# Fitting a three-helix minibinder to a bacterial dehydratase

The starting design is a 64-residue minibinder whose three helices lie against 3-hydroxyacyl-[acyl-carrier-protein] dehydratase, a fatty acid synthesis enzyme from Paenibacillaceae.

Target sequence: MYGISKIKEALPQRYPFLLVDRVIQHEYNKSVTTIKNITFNEFWSVGHFDYKPIYPGVLMIETMAQTGGLIFHNFDDNKNNLEGKDGLLVGVNKTKFLKRVEPGDRIITVGQKVINLGDMAKVYCEMFVDDCKVAQGELSYLVN

Starting binder sequence: SRYSRLGERFTRALLTGGEEEAAELLREFMEAFSNPEDEDEQEEALFRFVSSFQRRFLAQRRRQ

Predicted starting complex, target first:
Amino acid sequence: MYGISKIKEALPQRYPFLLVDRVIQHEYNKSVTTIKNITFNEFWSVGHFDYKPIYPGVLMIETMAQTGGLIFHNFDDNKNNLEGKDGLLVGVNKTKFLKRVEPGDRIITVGQKVINLGDMAKVYCEMFVDDCKVAQGELSYLVN
Amino acid sequence: SRYSRLGERFTRALLTGGEEEAAELLREFMEAFSNPEDEDEQEEALFRFVSSFQRRFLAQRRRQ
């Protein structure tokens, strides 16, 4: 389990666009599971719906992209963190938005590496709220 | 492309503390995206918008 301090070592994004709160499962170069809590005091809710703010689908994509990128960071090996061998996002495919997500929801995002194609890797992500699938996407990364 | 430019404007607004401007740019993107005619173009738009943010933060890290 990794908190925000460790996540900040792995991802370049910062406030208010670091969209992963915790890592609860991680297997280097294989899979990852993250948590993002959705709250009403986040930037995207400013002046948006009067009564029912909904977490924007494009931010769900970004949450999946940040989650998938964590697969390529080795939290257990301090020796190899210097080169910044982060996964560079080069594609977004197979997206579906199945249910709306609101403030008060806790998103569980599961990412699994599915294919290596030379220097490229594909990660399939699924998002869940209360054990119900709410979104999916396939993210492609260039991994050196 | 217009989606990459929207993404860059959105990112710049966030980095300068302009949360209200960033929220409006996000709504502008979502409105342009609301009536899909071409599924491949839509996924490319999502990619261009989303990936612009990573590139900006990576560039900022390297200058430090």

Binder helix 1 rests F10 and L14 against the target's F17 and F43, while helix 2 runs past target V46 and V58. Helix 3 stretches from the target's T95, along the strand containing L89, to the loop around P12.

Nothing here is measured: the structures are computed, and each effect reflects how a structure prediction model rates the interface. In each round, a script makes substitutions in the template, meaning the best binder so far.

## The edges of the interface

Problem: What does E19R+S51T do to the starting design?

Solution: It gives a predicted loss. Binder E19, on helix 2, hydrogen-bonds to target Y15 and touches F43, while binder S51 only grazes target L89. The variant cannot be placed reliably, so its contacts do not reveal whether the charge reversal or the branched threonine is responsible.

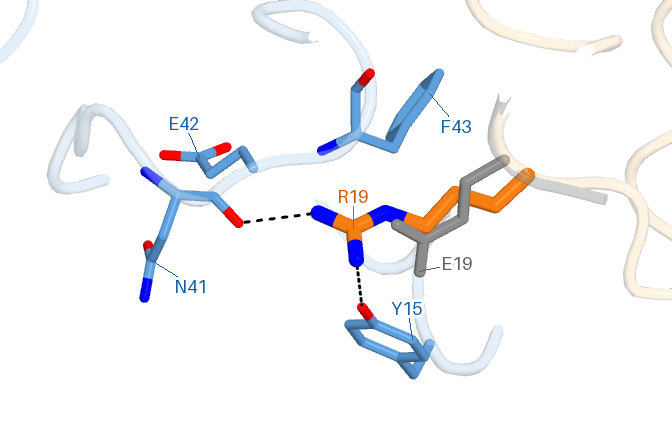
E19R near target Y15, E42 and F43, with the old side chain in gray, the new one in orange and target residues in blue. Each close-up shows one of several predicted models, with close polar atoms joined by dashes; the discussion ignores those that don't recur across predictions.

Problem: How does F57P+L58V, on helix 3, fare?

Solution: The variant is predicted to bind more weakly. Binder F57 covers target P12, Q13 and R14, and binder L58 also meets that proline. The new binding mode is uncertain. An introduced proline lacks the backbone NH that a helix uses and may distort this one, though the shorter valine could also contribute.

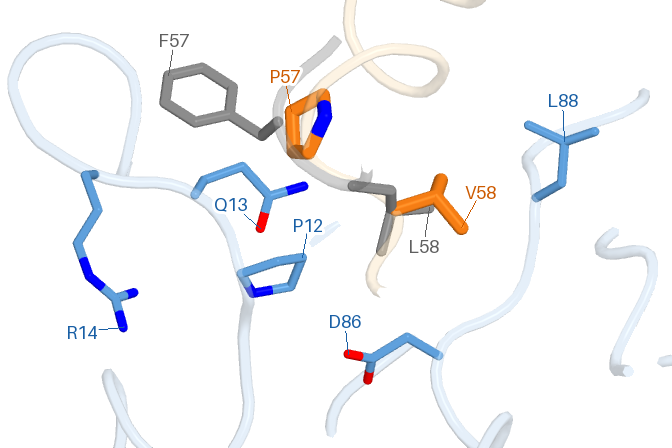
F57P+L58V beside target P12, Q13 and R14.

Problem: What happens when two glutamates are replaced in E19I+E43N?

Solution: The result is a large predicted gain, and this becomes the template. Binder I19 gives up the hydrogen bond to target Y15 and sits against nonpolar P16 and F43. Binder N43 loses the bond to target K94 but touches V92 and bonds to both the backbone and side chain of T95, as binder Q42 now does too. A hydrophobic group and a short amide plausibly suit their respective patches, but their contributions cannot be separated.

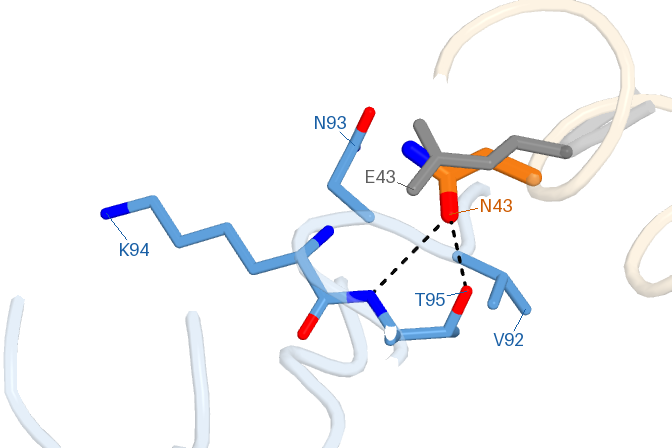
E43N alongside target V92, N93, K94 and T95.

## Along helix 3

Problem: How does the template respond to L46R+F47I+F53H?

Solution: The predicted effect is strongly negative. Binder L46 nestles among target V58, I61, T95 and F97, binder F47 lies along target L89 to V92, and binder F53 meets target F17. No dependable arrangement emerges for the variant. A charge in the largely nonpolar site around position 46 is one plausible cause.

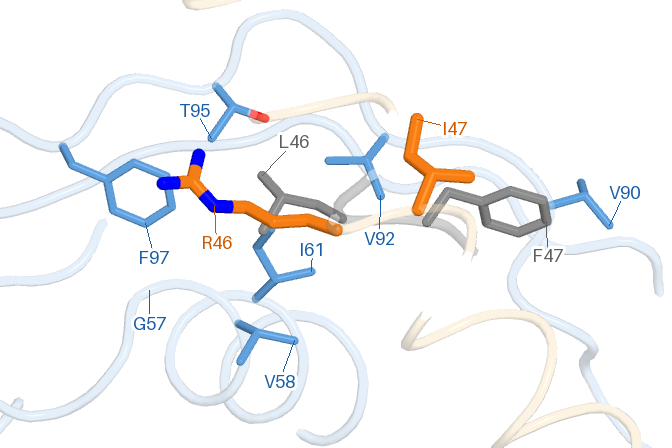
L46R+F47I among target V58, I61, V90, V92 and F97.

Problem: Where does N43Q+F53M lead?

Solution: It is predicted to bind worse. Binder Q43 keeps the bonds to target T95 and adds one to the K94 backbone, while binder M53 touches target E62 as well as F17. Elsewhere, binder L26 and M30 lose touch with target F43 and P56, respectively, and binder R61 nears the like-charged target R14. These shifts may outweigh the added contacts.

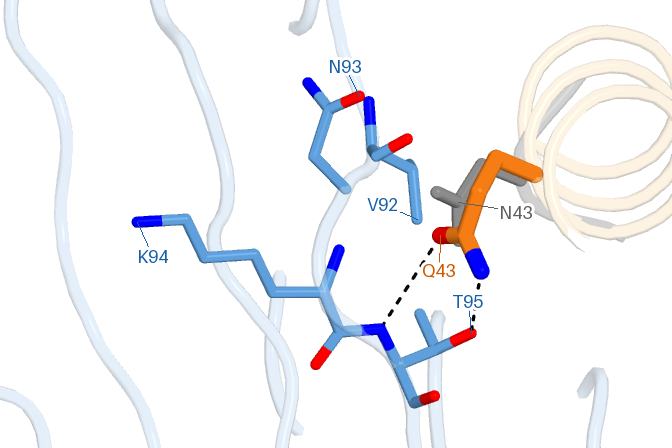
N43Q next to target V92, N93, K94 and T95.

Problem: What comes of M30Q+F53Q+F57W?

Solution: This design is predicted to bind more tightly and becomes the template. Binder Q30 trades nonpolar contact with target P56 and V58 for a hydrogen bond to the V58 backbone. Binder Q53 still touches target F17. At binder position 57, the template's phenylalanine reaches only target P12, whereas tryptophan spans P12, Q13, R14 and F17. Both the broader ring and the new bond may help.

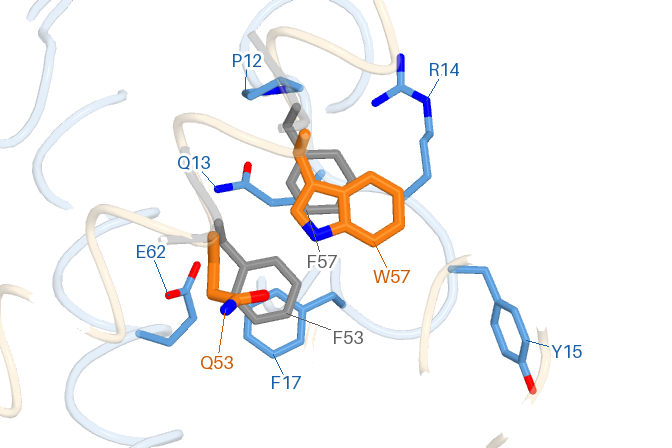
F53Q+F57W by target P12, Q13, R14 and F17.

Problem: What is the effect of N43Y+F47R?

Solution: A large predicted loss follows. The substitutions remove the small amide that bonds to target T95 and the ring that covers target L89 to V92. The variant's placement is unresolved, but tyrosine may be too bulky for the first site, or arginine too polar for the second.

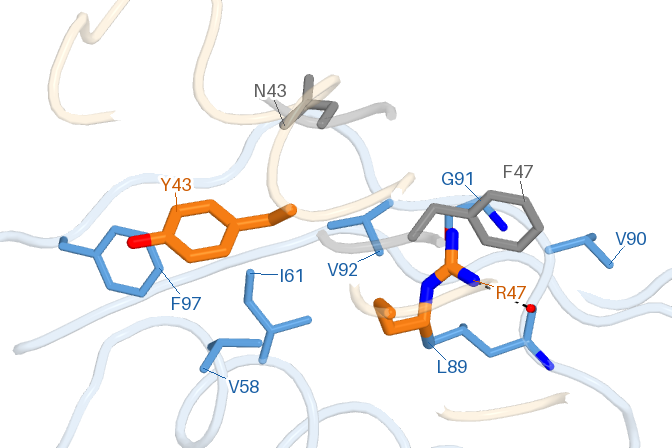
N43Y+F47R near target L89, V90, G91 and V92.

Problem: How does N43Q+L46S compare with the template?

Solution: It is predicted to bind much more weakly. Binder S46 retains only target I61, where leucine also reaches V58 and T95. Binder Q43 bonds to the target's K94 backbone instead of T95, and binder R27 and Q42 lose their bonds to target V46 and T95. Serine probably leaves a nonpolar space unfilled, although N43Q also appears in an earlier predicted loss.

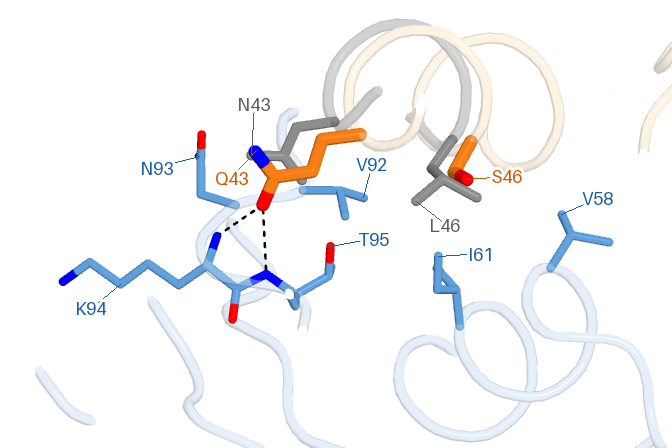
N43Q+L46S with target V58, I61, K94 and T95.

## Helix 2 and the target's loops

Problem: What does R27K+L58F change?

Solution: The predicted effect is negative. Binder R27 hydrogen-bonds to the backbone of target V46, whereas lysine finds no lasting partner, perhaps because it lacks arginine's reach. Binder F58 keeps target P12 but exchanges L82, E83 and G84 for L88. Bonds from binder Q30 and Q54 to the target backbone at V58 and G87 also disappear.

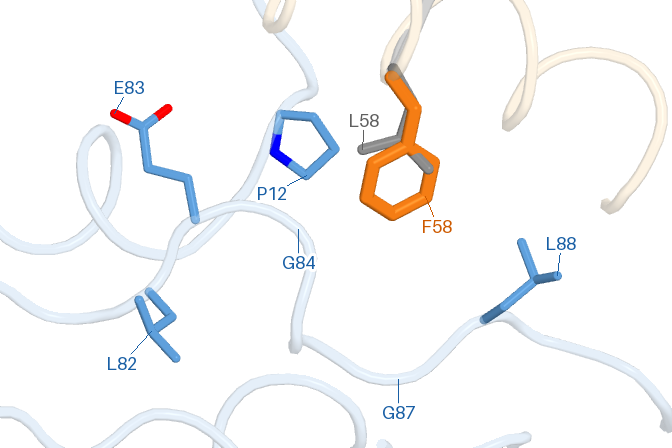
L58F amid target P12, L82, E83, G84 and L88.

Problem: And R27F+Q30A, both on helix 2?

Solution: This pair is predicted to bind worse. Neither new side chain can make the hydrogen bonds to the target backbone at V46 and V58, and neither settles against the target. Binder A23 picks up target W44, which apparently does not compensate.

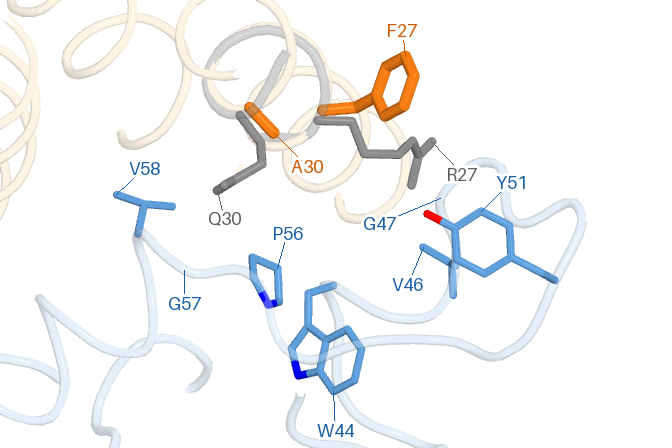
R27F+Q30A near target W44, V46, P56 and V58.

Problem: What follows from G7I+L58R?

Solution: There is a predicted gain, and both substitutions enter the template. Binder R58 stays against target P12, touches L88 and hydrogen-bonds to the backbone of G84 and D86. Arginine's long stem and donor-rich tip seem well matched to this loop. Binder I7 makes no persistent target contact, but replacing glycine could steady helix 1, so the credit remains open.

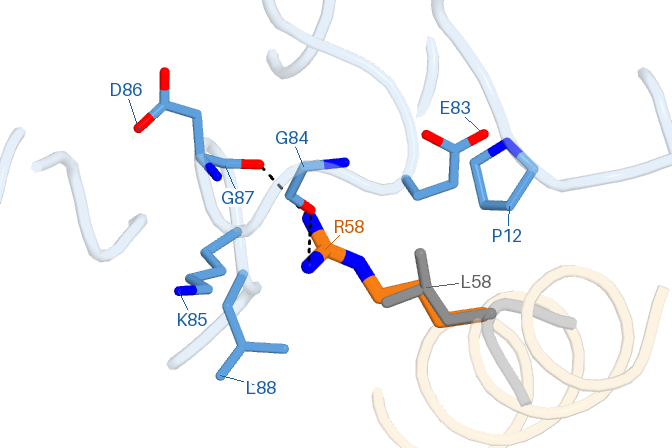
L58R beside target P12, G84, D86 and L88.

Problem: How does R2P+E24R affect the design?

Solution: Predicted binding is about the same, and the template stays as it is. Neither binder position, one in the opening loop and one on helix 2, holds a target contact before or after. That may explain the indifference, despite small contact shifts at binder N43 and L46.

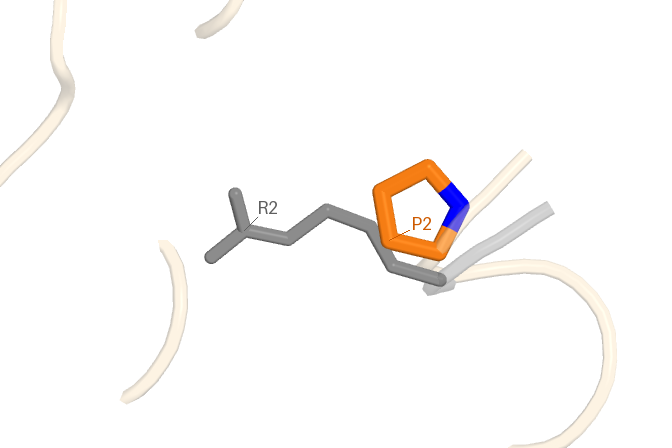
R2P in the binder, with no target residue near enough to draw.

Problem: What about R27I+F49H?

Solution: The variant is predicted to bind far worse. Isoleucine cannot reproduce binder R27's bond to target V46, and histidine puts a more polar ring where binder F49 meets target F17 and V58. Either could matter, but the modelled complex is too uncertain to tell.

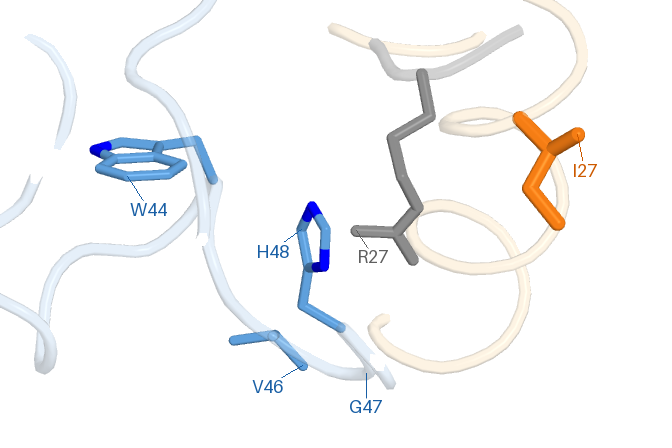
R27I, laid onto the template's pose, near target W44, V46, G47 and H48.

Problem: How does A23I+F47Y+R58Q turn out?

Solution: It brings a large predicted loss. In the template, binder A23 touches target W44, binder F47 lines the target strand, and binder R58 bonds to target G84 and D86. Extra bulk may crowd the first two sites, and glutamine may fall short of the third. Without a reliable placement, these remain guesses.

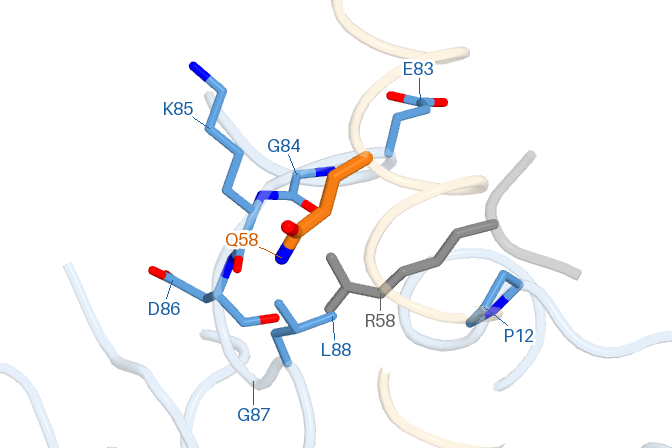
R58Q, overlaid on the template's pose, by target P12, G84, D86 and L88.

## The nonpolar patches and their borders

Problem: What results from L14A+I19Y+R61L, with one substitution on each helix?

Solution: Predicted binding is much weaker. Binder L14 covers target P16, F17 and F43, binder I19 shares that last contact, and binder R61 lies against target P12 and R14. The variant has no well-defined position. Reshaping the nonpolar cluster may cost more than any relief from separating two positive charges.

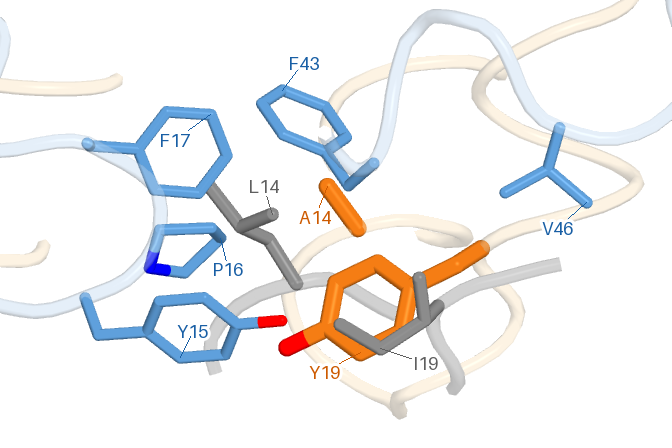
L14A+I19Y around target P16, F17 and F43.

Problem: What do the neighboring substitutions Q54F+R55W do?

Solution: Their predicted effect is strongly negative. Binder Q54 hydrogen-bonds to the target backbone at G87 and L89, whereas F54 makes no stable contact. Binder W55 reaches target Q13, A65 and L89, where arginine only brushes L88 and L89, and binder R58 loses target L88. The added aromatic surface seems a poor trade for the backbone bonds.

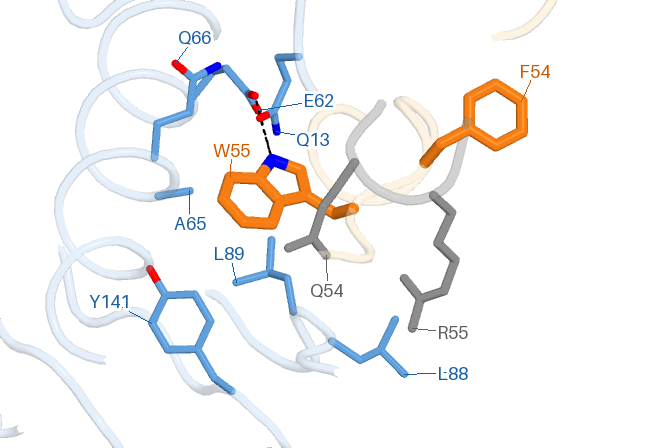
Q54F+R55W among target Q13, A65, L88 and L89.

Problem: Which way does L26F+S51G move the prediction?

Solution: It produces a large predicted loss. Binder L26 fits among target F43, P56, V58 and L59, where a rigid ring may not. Binder S51 hardly meets the target, but glycine could loosen helix 3. The variant yields no trustworthy geometry to distinguish these explanations.

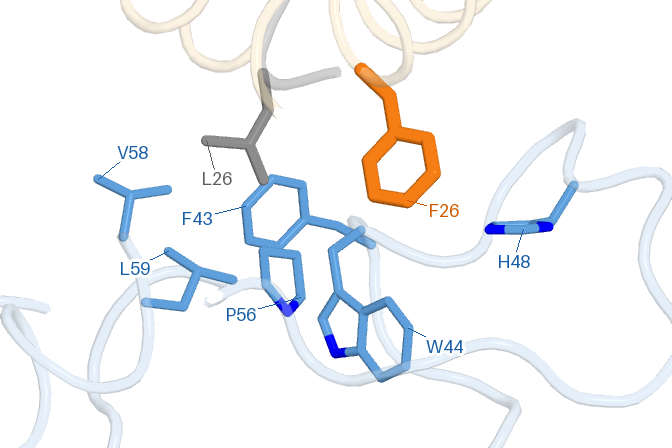
L26F, superimposed on the template's pose, amid target F43, P56, V58 and L59.

Problem: What happens with L26V+Q42E+F47M?

Solution: The design is predicted to bind much more weakly. Valine shortens binder position 26, glutamate puts a charge beside target T95, and methionine replaces the flat ring along the target strand. The new contacts are uncertain. Every round altering binder L26 or F47 gives a large predicted loss, suggesting that shape matters, though none tests either alone.

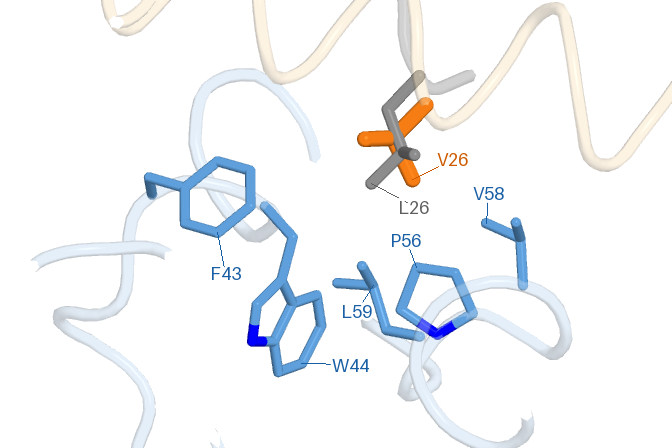
L26V facing target F43, P56, V58 and L59.

Problem: How does F33Y+V50R+R58D fare?

Solution: It is predicted to bind far worse. Binder V50 sits against target I61, E62 and L89, where arginine may be too large despite the nearby negative charge. Aspartate cannot donate binder R58's bonds to the target backbone, while binder F33 only skims target V58. The variant does not settle convincingly, so the cause stays unresolved.

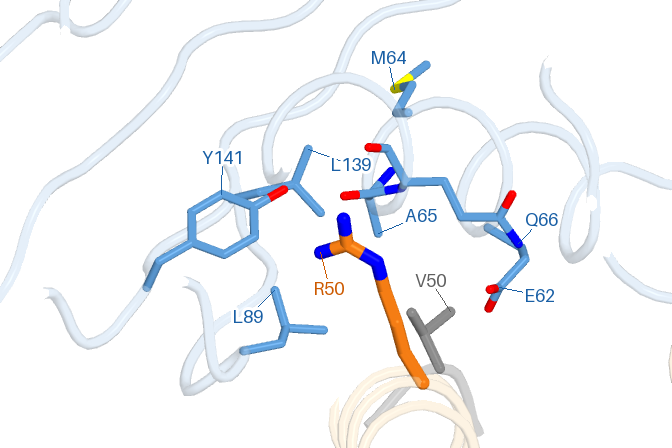
V50R, placed on the template's pose, near target E62, A65 and L89.

## The interface as a whole

The best design carries G7I+E19I+M30Q+E43N+F53Q+F57W+L58R and is predicted to bind far better than the starting one, with a confidently modelled interface.

Final binder sequence: SRYSRLIERFTRALLTGGIEEAAELLREFQEAFSNPEDEDEQNEALFRFVSSQQRRWRAQRRRQ

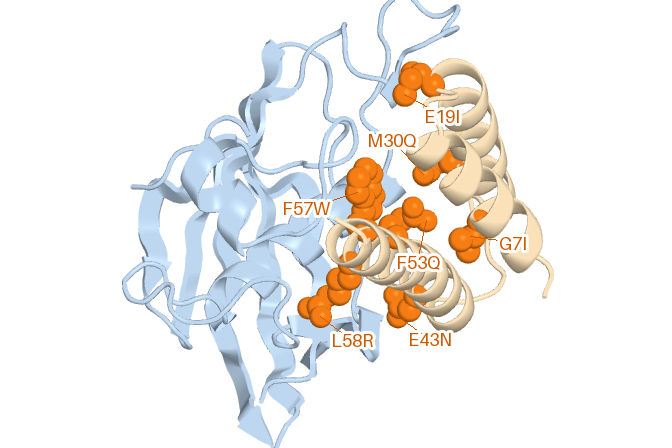
The final complex, with the target in pale blue, the binder in pale orange and side chains that differ from the start as orange spheres.

Because the substitutions come in groups, the preferences of single positions are inferences. The predictions favor a closely fitted nonpolar center: binder L14 and I19 at target F43, binder L26, L46, F49 and V50 around target V58 and I61, and binder F47 along the strand. A broad ring at binder position 57 appears to suit the target's P12 loop.

Around that center, they favor side chains that hydrogen-bond to the target's backbone. These are arginines at binder positions 27 and 58, glutamines at 30 and 54, and a short asparagine at 43. They disfavor designs that remove these donors, put charges into the nonpolar center, shrink or enlarge its side chains, or introduce proline or glycine into helix 3.